# Editing a nanobody against an Asp23/Gls24 family protein

The target is an Asp23/Gls24 family envelope stress response protein from the Terrabacteria group.

Target sequence: MSLRTSNKYGKISITDDAVAMVCSQVASECYGVVELVSRRLSDNLNRVWGKAQYGKGIKIATVDNLMFIEVFVILKHGVNIEAVKESIKECIIYTAQTFTGMRVKHCNVNVVGIRV

Starting nanobody, numbered sequentially along the chain: QVQLVESGGGSVQAGGSLRLSCAASGQLSSNPDFGWFRQAPGKEREGVAALSRFFGRAYYADSVKGRFTVSLDNAKNTVYLQMNSLKPEDTALYYCAALQRISPGSLRAEYYDYWGQGTQVTVSA

Folding the sequences together gives this model.
């Protein structure tokens, strides 16, 4: 259950933002990753999403102590894309679970580009 | 930017043990991966062991599982390969390799950016 006191509210909100930031930093250091790309919502959709948690290239939602994570990356040309996606997913799951103590129910790595 | 220097190779009889060392120096990242590879004459280079510093996990080729152990001395930035119950087929030039990126560890040579000069291990029957 999330707590909503000013310190605990800040801690819970900061923890979600902190998870996204830590995951973003880890992903940027993963083999094959050139860049993380923040997914841009159109101005028409920004109000609909409301509570999206954003680190650069990371989207996290938490439901009932389960985390759902989407990762958006540009990969280096020439890598084995499937192997690198699996490696990034493993790194992100490990980081998020270690940092929060919560389980990751879903983690998907979206390759939005390839760069030389 | 990263230099790897292997040592500890030599000749030993079958059933014996050796410990290889790989001293890493230069501009190391916070969480490099390390790998040990070997190449026998006339054969392709093959991965022997890998260590992911970030995850603290080790991986081994099936041919060496249970006989070889990879470890890291963080204070000295030195990677070790303890080789026990050596066999003649373990005879090869052994290389240390490093990846300056986070990964769960890999026995695939193309993952590694930096390589040592190699140290010879010879196991006689």
């Amino acid at each position: 259950m999330s707590l909503r006191t000013s310190n605990k509210y800040g801690k819970i909100s900061i923890t979600d933002d902190a998870v996204a930031m830590v995951c973003s930093q880890v992903a940027s250091e993963c083999y094959g990753v050139v860049e993380l790309v923040s997914r841009r919502l159109s101005d028409n959709l920004n109000r609909v999403w409301g509570k999206a948690q954003y680190g650069k290239g990371i989207k996290i939602a938490t439901v009932d102590n389960l985390m759902f994570i989407e990762v958006f990356v540009i990969l280096k040309h020439g890598v084995n894309i499937e192997a690198v996606k699996e490696s990034i997913k493993e790194c992100i799951i490990y980081t998020a679970q270690t940092f929060t103590g919560m389980r990751v129910k879903h983690c998907n790595v979206n390759v939005v580009g390839i760069r030389v | 930017q990263v230099q790897l220097v292997e040592s500890g190779g030599g000749s030993v009889q079958a059933g014996g043990s050796l410990r290889l060392s790989c001293a890493a120096s230069g501009q190391l990242s916070s969480n490099p991966d390390f790998g040990w590879f070997r190449q026998a004459p006339g054969k392709e280079r093959e991965g022997v062991a890998a260590l992911s510093r970030f995850f603290g996990r080790a991986y081994y080729a099936d041919s060496v599982k249970g006989r070889f152990t990879v470890s890291l001395d963080n204070a000295k930035n030195t990677v070790y390969l303890q080789m026990n119950s050596l066999k003649p087929e373990d005879t090869a030039l052994y290389y240390c390799a490093a990846l300056q990126r986070i990964s769960p560890g890999s026995l695939r040579a193309e993952y590694y950016d930096y390589w040592g000069q190699g140290t010879q291990v010879t196991v006689s029957a």

All structures and binding effects here are computational predictions, not experimental measurements.

Trial 1. The first edit changes the binder's leucine 99 to tryptophan. Leu99, in CDR3, rests against the target's Tyr31. In terms of predicted binding, this is a step backward from the starting design, which remains the current lead. The variant cannot be placed reliably on the target, perhaps because the large indole does not fit the space leucine fills.

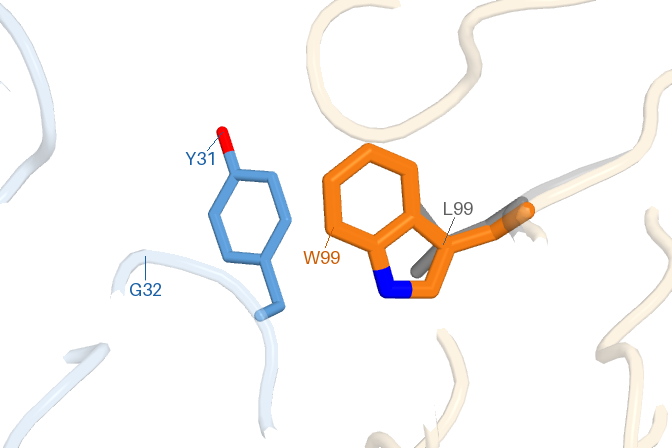
Leucine 99 to tryptophan near the target's Tyr31 and Gly32, overlaid on the earlier pose, with the old side chain gray, the new one orange and target residues blue. Each close-up shows one of several predicted models, with close polar atoms joined by dashes; only those that persist from model to model count as bonds in the text.

Trial 2. Three binder edits come together: phenylalanine 55 to leucine in CDR2, and serine 103 to histidine and glutamate 110 to aspartate in CDR3. Phe55 touches the target's Glu90, Cys91 and Tyr94; Ser103 grazes its Tyr31 and Ser87, and Glu110 grazes Tyr31. Introducing these edits greatly increases predicted affinity, and all three enter the current lead. Leu55 keeps Glu90 and Tyr94, His103 settles against Tyr31, and Asp110 stays peripheral. The binder's Arg101 and Pro104 also gain contact with the target's Glu29 and Cys91, respectively. CDR3 may sit more snugly, but no single edit can be credited.

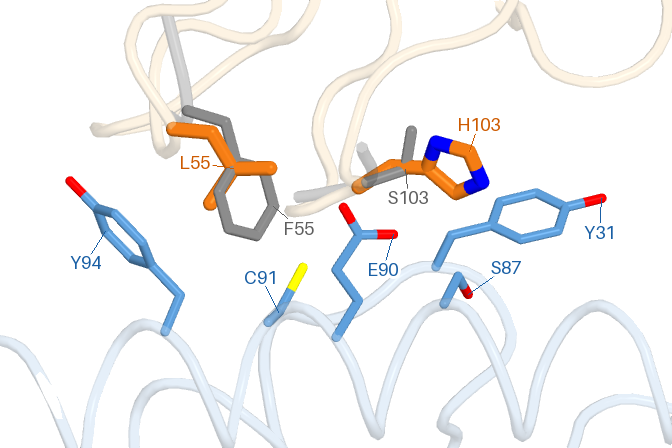
Phenylalanine 55 to leucine and serine 103 to histidine, with the target's Tyr31, Ser87, Glu90, Cys91 and Tyr94.

Trial 3. The binder's arginine 101 changes to glutamine. Arg101 hydrogen-bonds to the target backbone at Ser28, Cys30 and Val33, and lies against Glu29, Cys30 and Tyr31. With this edit, the binder is expected to bind worse, so arginine stays. Gln101 touches Cys30 and Tyr31 but makes none of those bonds. It probably lacks the reach and multiple donors with which arginine engages several carbonyl oxygens at once.

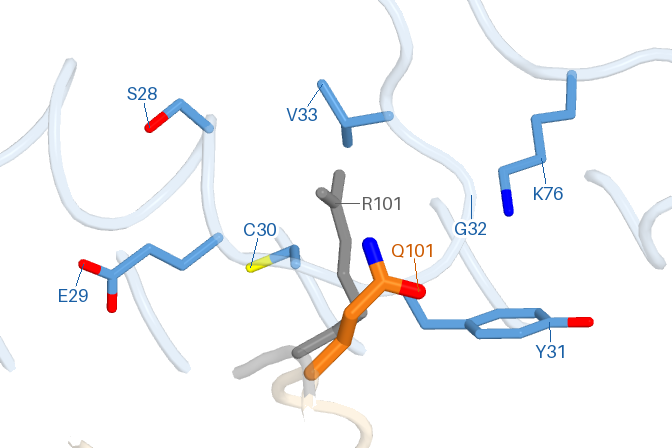
Arginine 101 to glutamine, with the target's Ser28 through Val33 and Lys76.

Trial 4. The binder takes leucine 55 to phenylalanine, arginine 101 to valine and tyrosine 111 to tryptophan. Leu55 touches the target's Glu90 and Tyr94, Arg101 bonds to its backbone, and Tyr111, in CDR3, meets its Tyr31. When these edits are applied, modelled contact with the target weakens sharply, and all are discarded. No dependable binding arrangement emerges. Losing arginine's hydrogen bonds is a plausible cause, though the three effects cannot be separated.

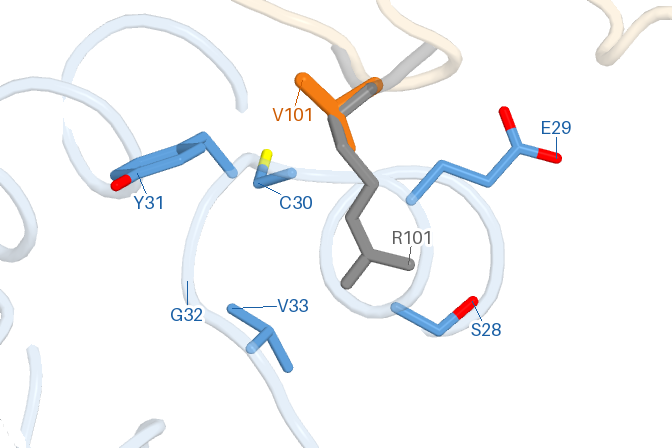
Arginine 101 to valine, with the target's Ser28 through Val33.

Trial 5. The binder's arginine 101 changes to proline, replacing the side chain that bonds to the target's Ser28, Cys30 and Val33. For predicted binding, this is a long step backward from the current lead, which stands. The complex becomes uncertain. Proline offers no hydrogen-bond donor, and its rigid ring may also distort CDR3.

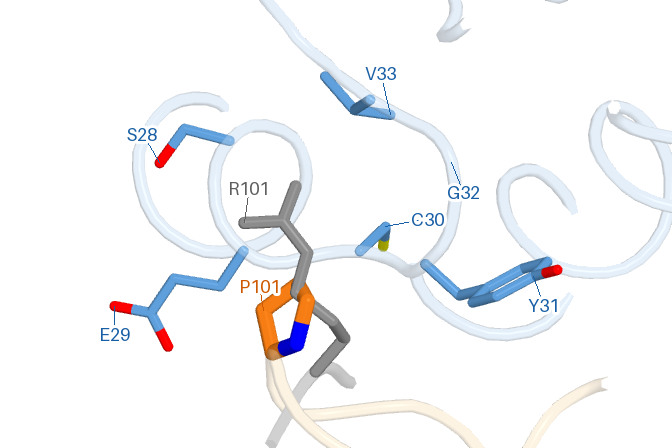
Arginine 101 to proline, overlaid on the earlier pose, with the target's Ser28 through Val33.

Trial 6. The binder's leucine 99 changes to valine, shortening a side chain that meets the target's Tyr31. Introducing valine greatly decreases computed affinity, and the edit is dropped. No clear docking position remains. Since tryptophan also fares poorly, this site seems to need a particular shape as well as hydrophobicity.

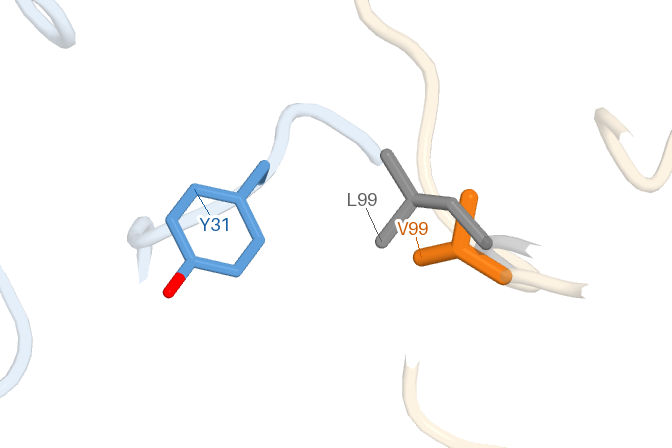
Leucine 99 to valine beside the target's Tyr31.

Trial 7. The binder's leucine 55 changes to glycine. Leu55 lies against the target's Glu90 and Tyr94, both helical residues. If this edit is made, the binder is predicted to bind far worse, so leucine is kept. The variant has no well-defined placement. Glycine removes the nonpolar surface facing the helix and may also loosen CDR2.

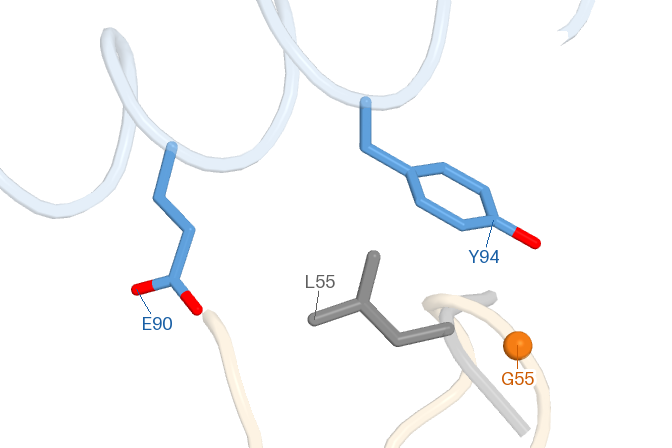
Leucine 55 to glycine, overlaid on the earlier pose, with the target's Glu90 and Tyr94.

Trial 8. The binder's phenylalanine 54 changes to leucine. Phe54, in CDR2, touches the target's Val26, Cys91 and Tyr94. When the edit is applied, predicted binding persists about unchanged, and the current lead retains phenylalanine. Leu54 touches only Cys91, and the binder's Leu99 loses contact with the target's Tyr31. The contacts do not explain why these losses cost so little.

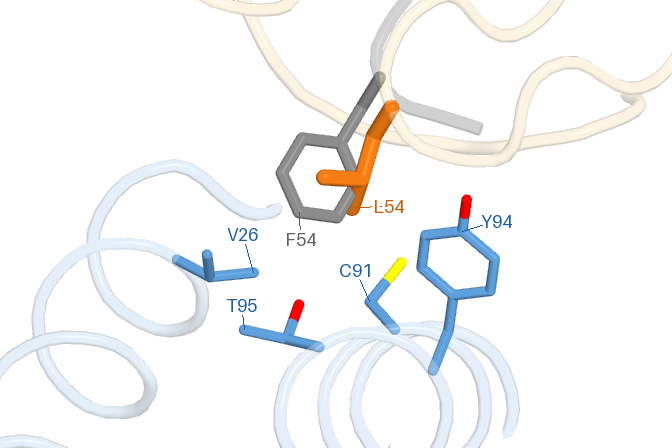
Phenylalanine 54 to leucine, with the target's Val26, Cys91, Tyr94 and Thr95.

Trial 9. The binder's leucine 55 changes to lysine, putting a positive charge where leucine meets the target's Glu90 and Tyr94. In terms of modelled binding, this is a step backward, and it is not adopted. Lys55 keeps Tyr94 and forms a salt bridge with Glu90, while the binder's His103 gains the target's Ser87. However, the binder's Arg57 loses its own bridge to Glu90. The edit seems merely to exchange one ion pair for another while giving up leucine's nonpolar fit.

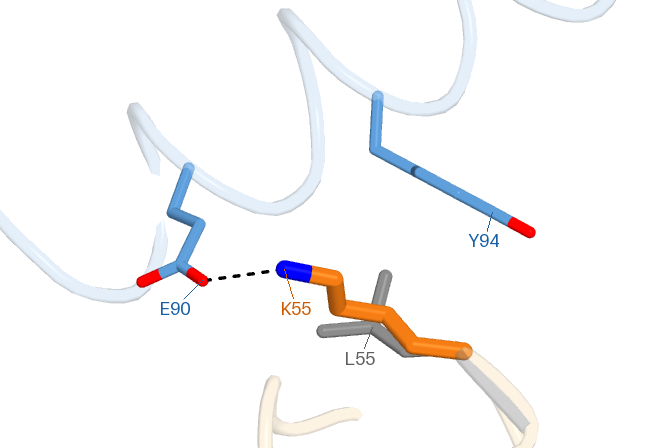
Leucine 55 to lysine, with the target's Glu90 and Tyr94.

Trial 10. The binder's histidine 103 changes to lysine. His103 rests against the target's Tyr31. Introducing lysine decreases predicted affinity, so histidine remains. Lys103 touches both Tyr31 and Ser87, so the added contact does not account for the result. A compact ring may suit the tyrosine better than a flexible, charged chain.

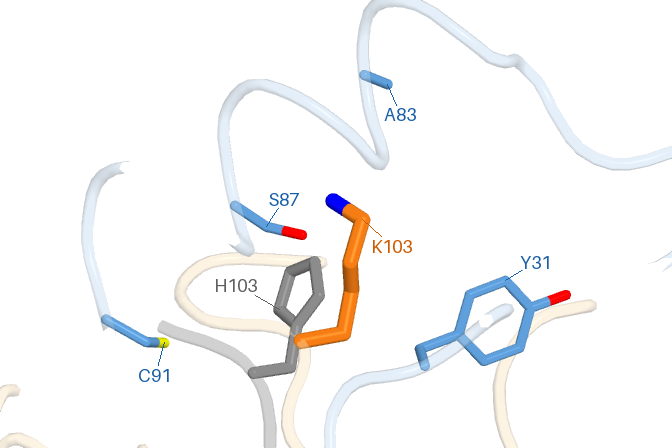
Histidine 103 to lysine, with the target's Tyr31, Ala83, Ser87 and Cys91.

Trial 11. The binder's leucine 99 changes to isoleucine, an isomer, at its contact with the target's Tyr31. With this edit, the binder is expected to bind much worse, and the current lead stands. Its position on the target is unresolved. Isoleucine and valine both branch next to the backbone, which may be awkward here, while tryptophan may simply be too large.

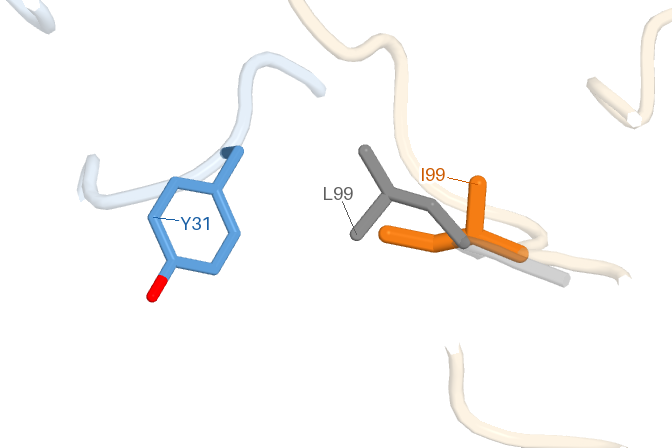
Leucine 99 to isoleucine beside the target's Tyr31.

Trial 12. The binder's tyrosine 111 changes to lysine. Tyr111 also leans on the target's Tyr31. When lysine is substituted, modelled contact with the target weakens greatly, and the edit is set aside. No trustworthy complex results. A charged group may be costly to bury beside the target's aromatic ring.

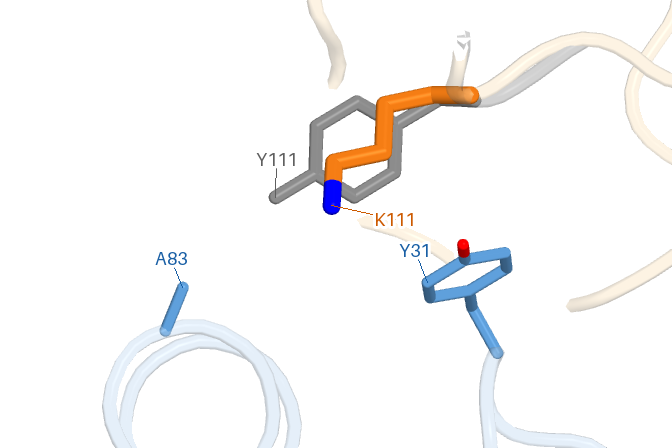
Tyrosine 111 to lysine, overlaid on the earlier pose, with the target's Tyr31 and Ala83.

Trial 13. The binder's tyrosine 111 changes to valine, placing a small branched side chain where the ring meets the target's Tyr31. In terms of predicted binding, this is an improvement, and the variant becomes the current lead. Val111 still touches Tyr31, and the binder's His103 now reaches the target's Ser87. A smaller, uncharged residue may let CDR3 settle closer.

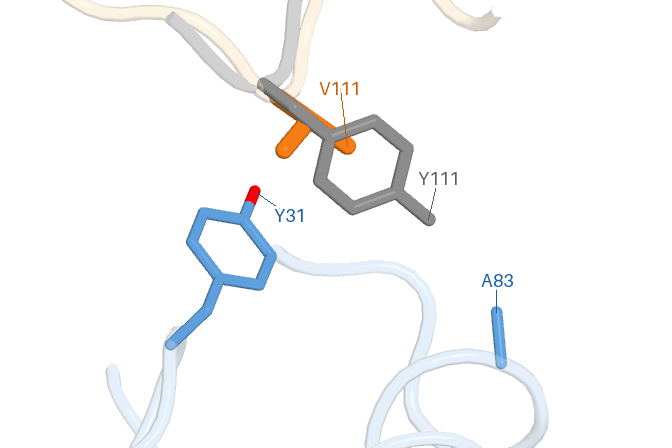
Tyrosine 111 to valine, with the target's Tyr31 and Ala83.

Trial 14. The binder's arginine 101 changes to tyrosine. Arg101 still bonds to the target backbone at Ser28, Cys30 and Val33. Introducing tyrosine lowers computed affinity, so arginine stays. Tyr101 touches Cys30 and Tyr31 without those bonds, and the binder's Val111 loses the target's Tyr31. As with glutamine, surface contact apparently cannot replace the hydrogen bonds.

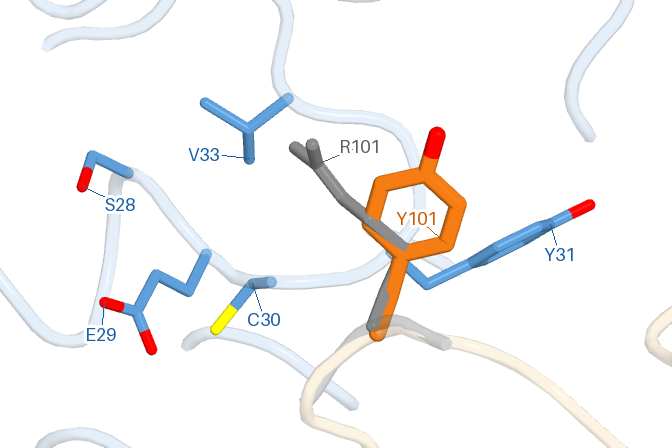
Arginine 101 to tyrosine, with the target's Ser28 through Tyr31 and Val33.

Trial 15. The binder's glycine 105 changes to serine. Gly105, in CDR3, makes no consistent contact with the target. If this edit is made, the binder is predicted to bind far worse, and glycine is retained. The variant cannot be positioned with certainty. Direct contacts offer no explanation, but the loop may need backbone angles that glycine adopts most easily.

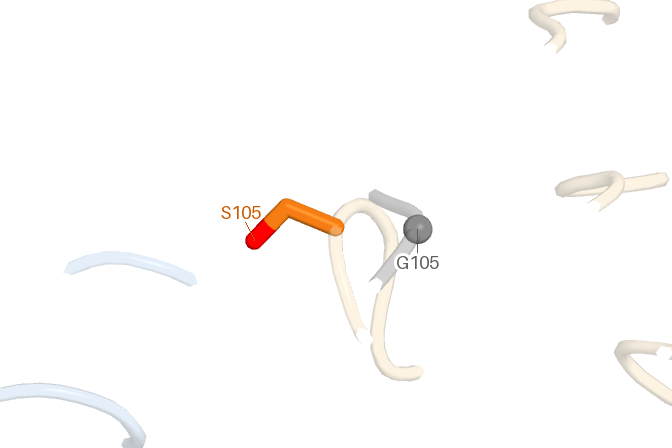
Glycine 105 to serine, with no target residue close enough to be drawn.

Trial 16. The binder's proline 104 changes to alanine. Pro104 lies against the target's Ser87, Glu90 and Cys91. When this edit is applied, binding is expected to strengthen, and alanine joins the current lead. Ala104 touches Ser87 and Glu90 and adds a backbone hydrogen bond to Ser87. The binder's Leu55 shifts its contact from the target's Glu90 to Cys91. Unlike proline, alanine has a backbone NH to donate, which plausibly explains the gain.

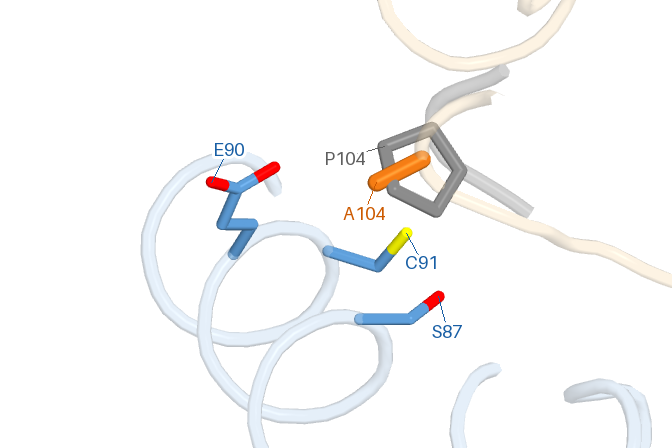
Proline 104 to alanine, with the target's Ser87, Glu90 and Cys91.

Trial 17. The binder's histidine 103 changes to proline. His103 now touches the target's Tyr31 and Ser87. For predicted binding, this is a large step backward, and the current lead is unchanged. The binding arrangement becomes unclear. Proline removes the imidazole and may bend the backbone between the binder's Ile102 and Ala104, both of which hydrogen-bond to the target.

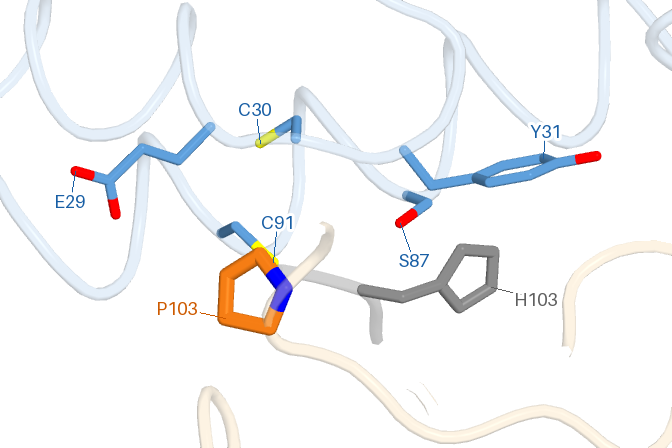
Histidine 103 to proline, overlaid on the earlier pose, with the target's Glu29 through Tyr31, Ser87 and Cys91.

Trial 18. The binder takes leucine 55 to tryptophan, alanine 104 to proline and valine 111 to isoleucine. Leu55 touches the target's Cys91 and Tyr94, Ala104 its Ser87 and Glu90, and Val111 its Tyr31. Introducing these edits greatly decreases predicted affinity, and none is kept. No reliable complex is obtained. Proline gives up the backbone donor and the larger side chains may crowd the interface, but their separate contributions are unknown.

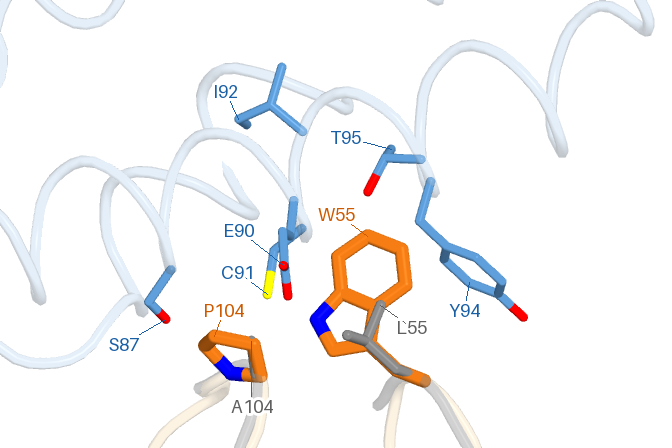
Leucine 55 to tryptophan and alanine 104 to proline, overlaid on the earlier pose, with the target's Ser87, Glu90 through Ile92, Tyr94 and Thr95.

The best design is the one from trial 16, carrying Leu55, His103, Ala104, Asp110 and Val111. It is predicted to bind far better than the starting nanobody, with a confidently modelled interface.

Final sequence: QVQLVESGGGSVQAGGSLRLSCAASGQLSSNPDFGWFRQAPGKEREGVAALSRFLGRAYYADSVKGRFTVSLDNAKNTVYLQMNSLKPEDTALYYCAALQRIHAGSLRADVYDYWGQGTQVTVSA

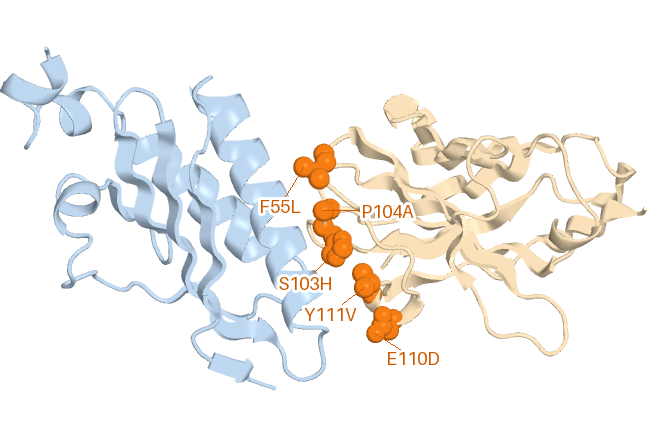
The final complex, with the target pale blue, the binder pale orange and side chains that differ from the start as orange spheres.

The predictions favor a binder that grips the target's loop around Tyr31 and covers the neighboring helices. At the loop, the binder's Arg101 supplies hydrogen bonds to the target backbone at Ser28, Glu29, Cys30 and Val33, while Ile102, never varied, pairs backbone to backbone with Glu29 and Tyr31. Around the target's Tyr31, they favor leucine at binder position 99, histidine over lysine or proline at 103, and a small nonpolar valine at 111.

On the helices, they favor alanine at binder position 104, whose backbone bonds to the target's Ser87, and nonpolar residues facing its Cys91 and Tyr94: phenylalanine or leucine at 54, and leucine over glycine or lysine at 55. They argue against replacing the binder's Arg101, reshaping Leu99, placing lysine at 111 or proline at 103 or 104, and adding a side chain at Gly105, even though that residue makes no steady contact with the target.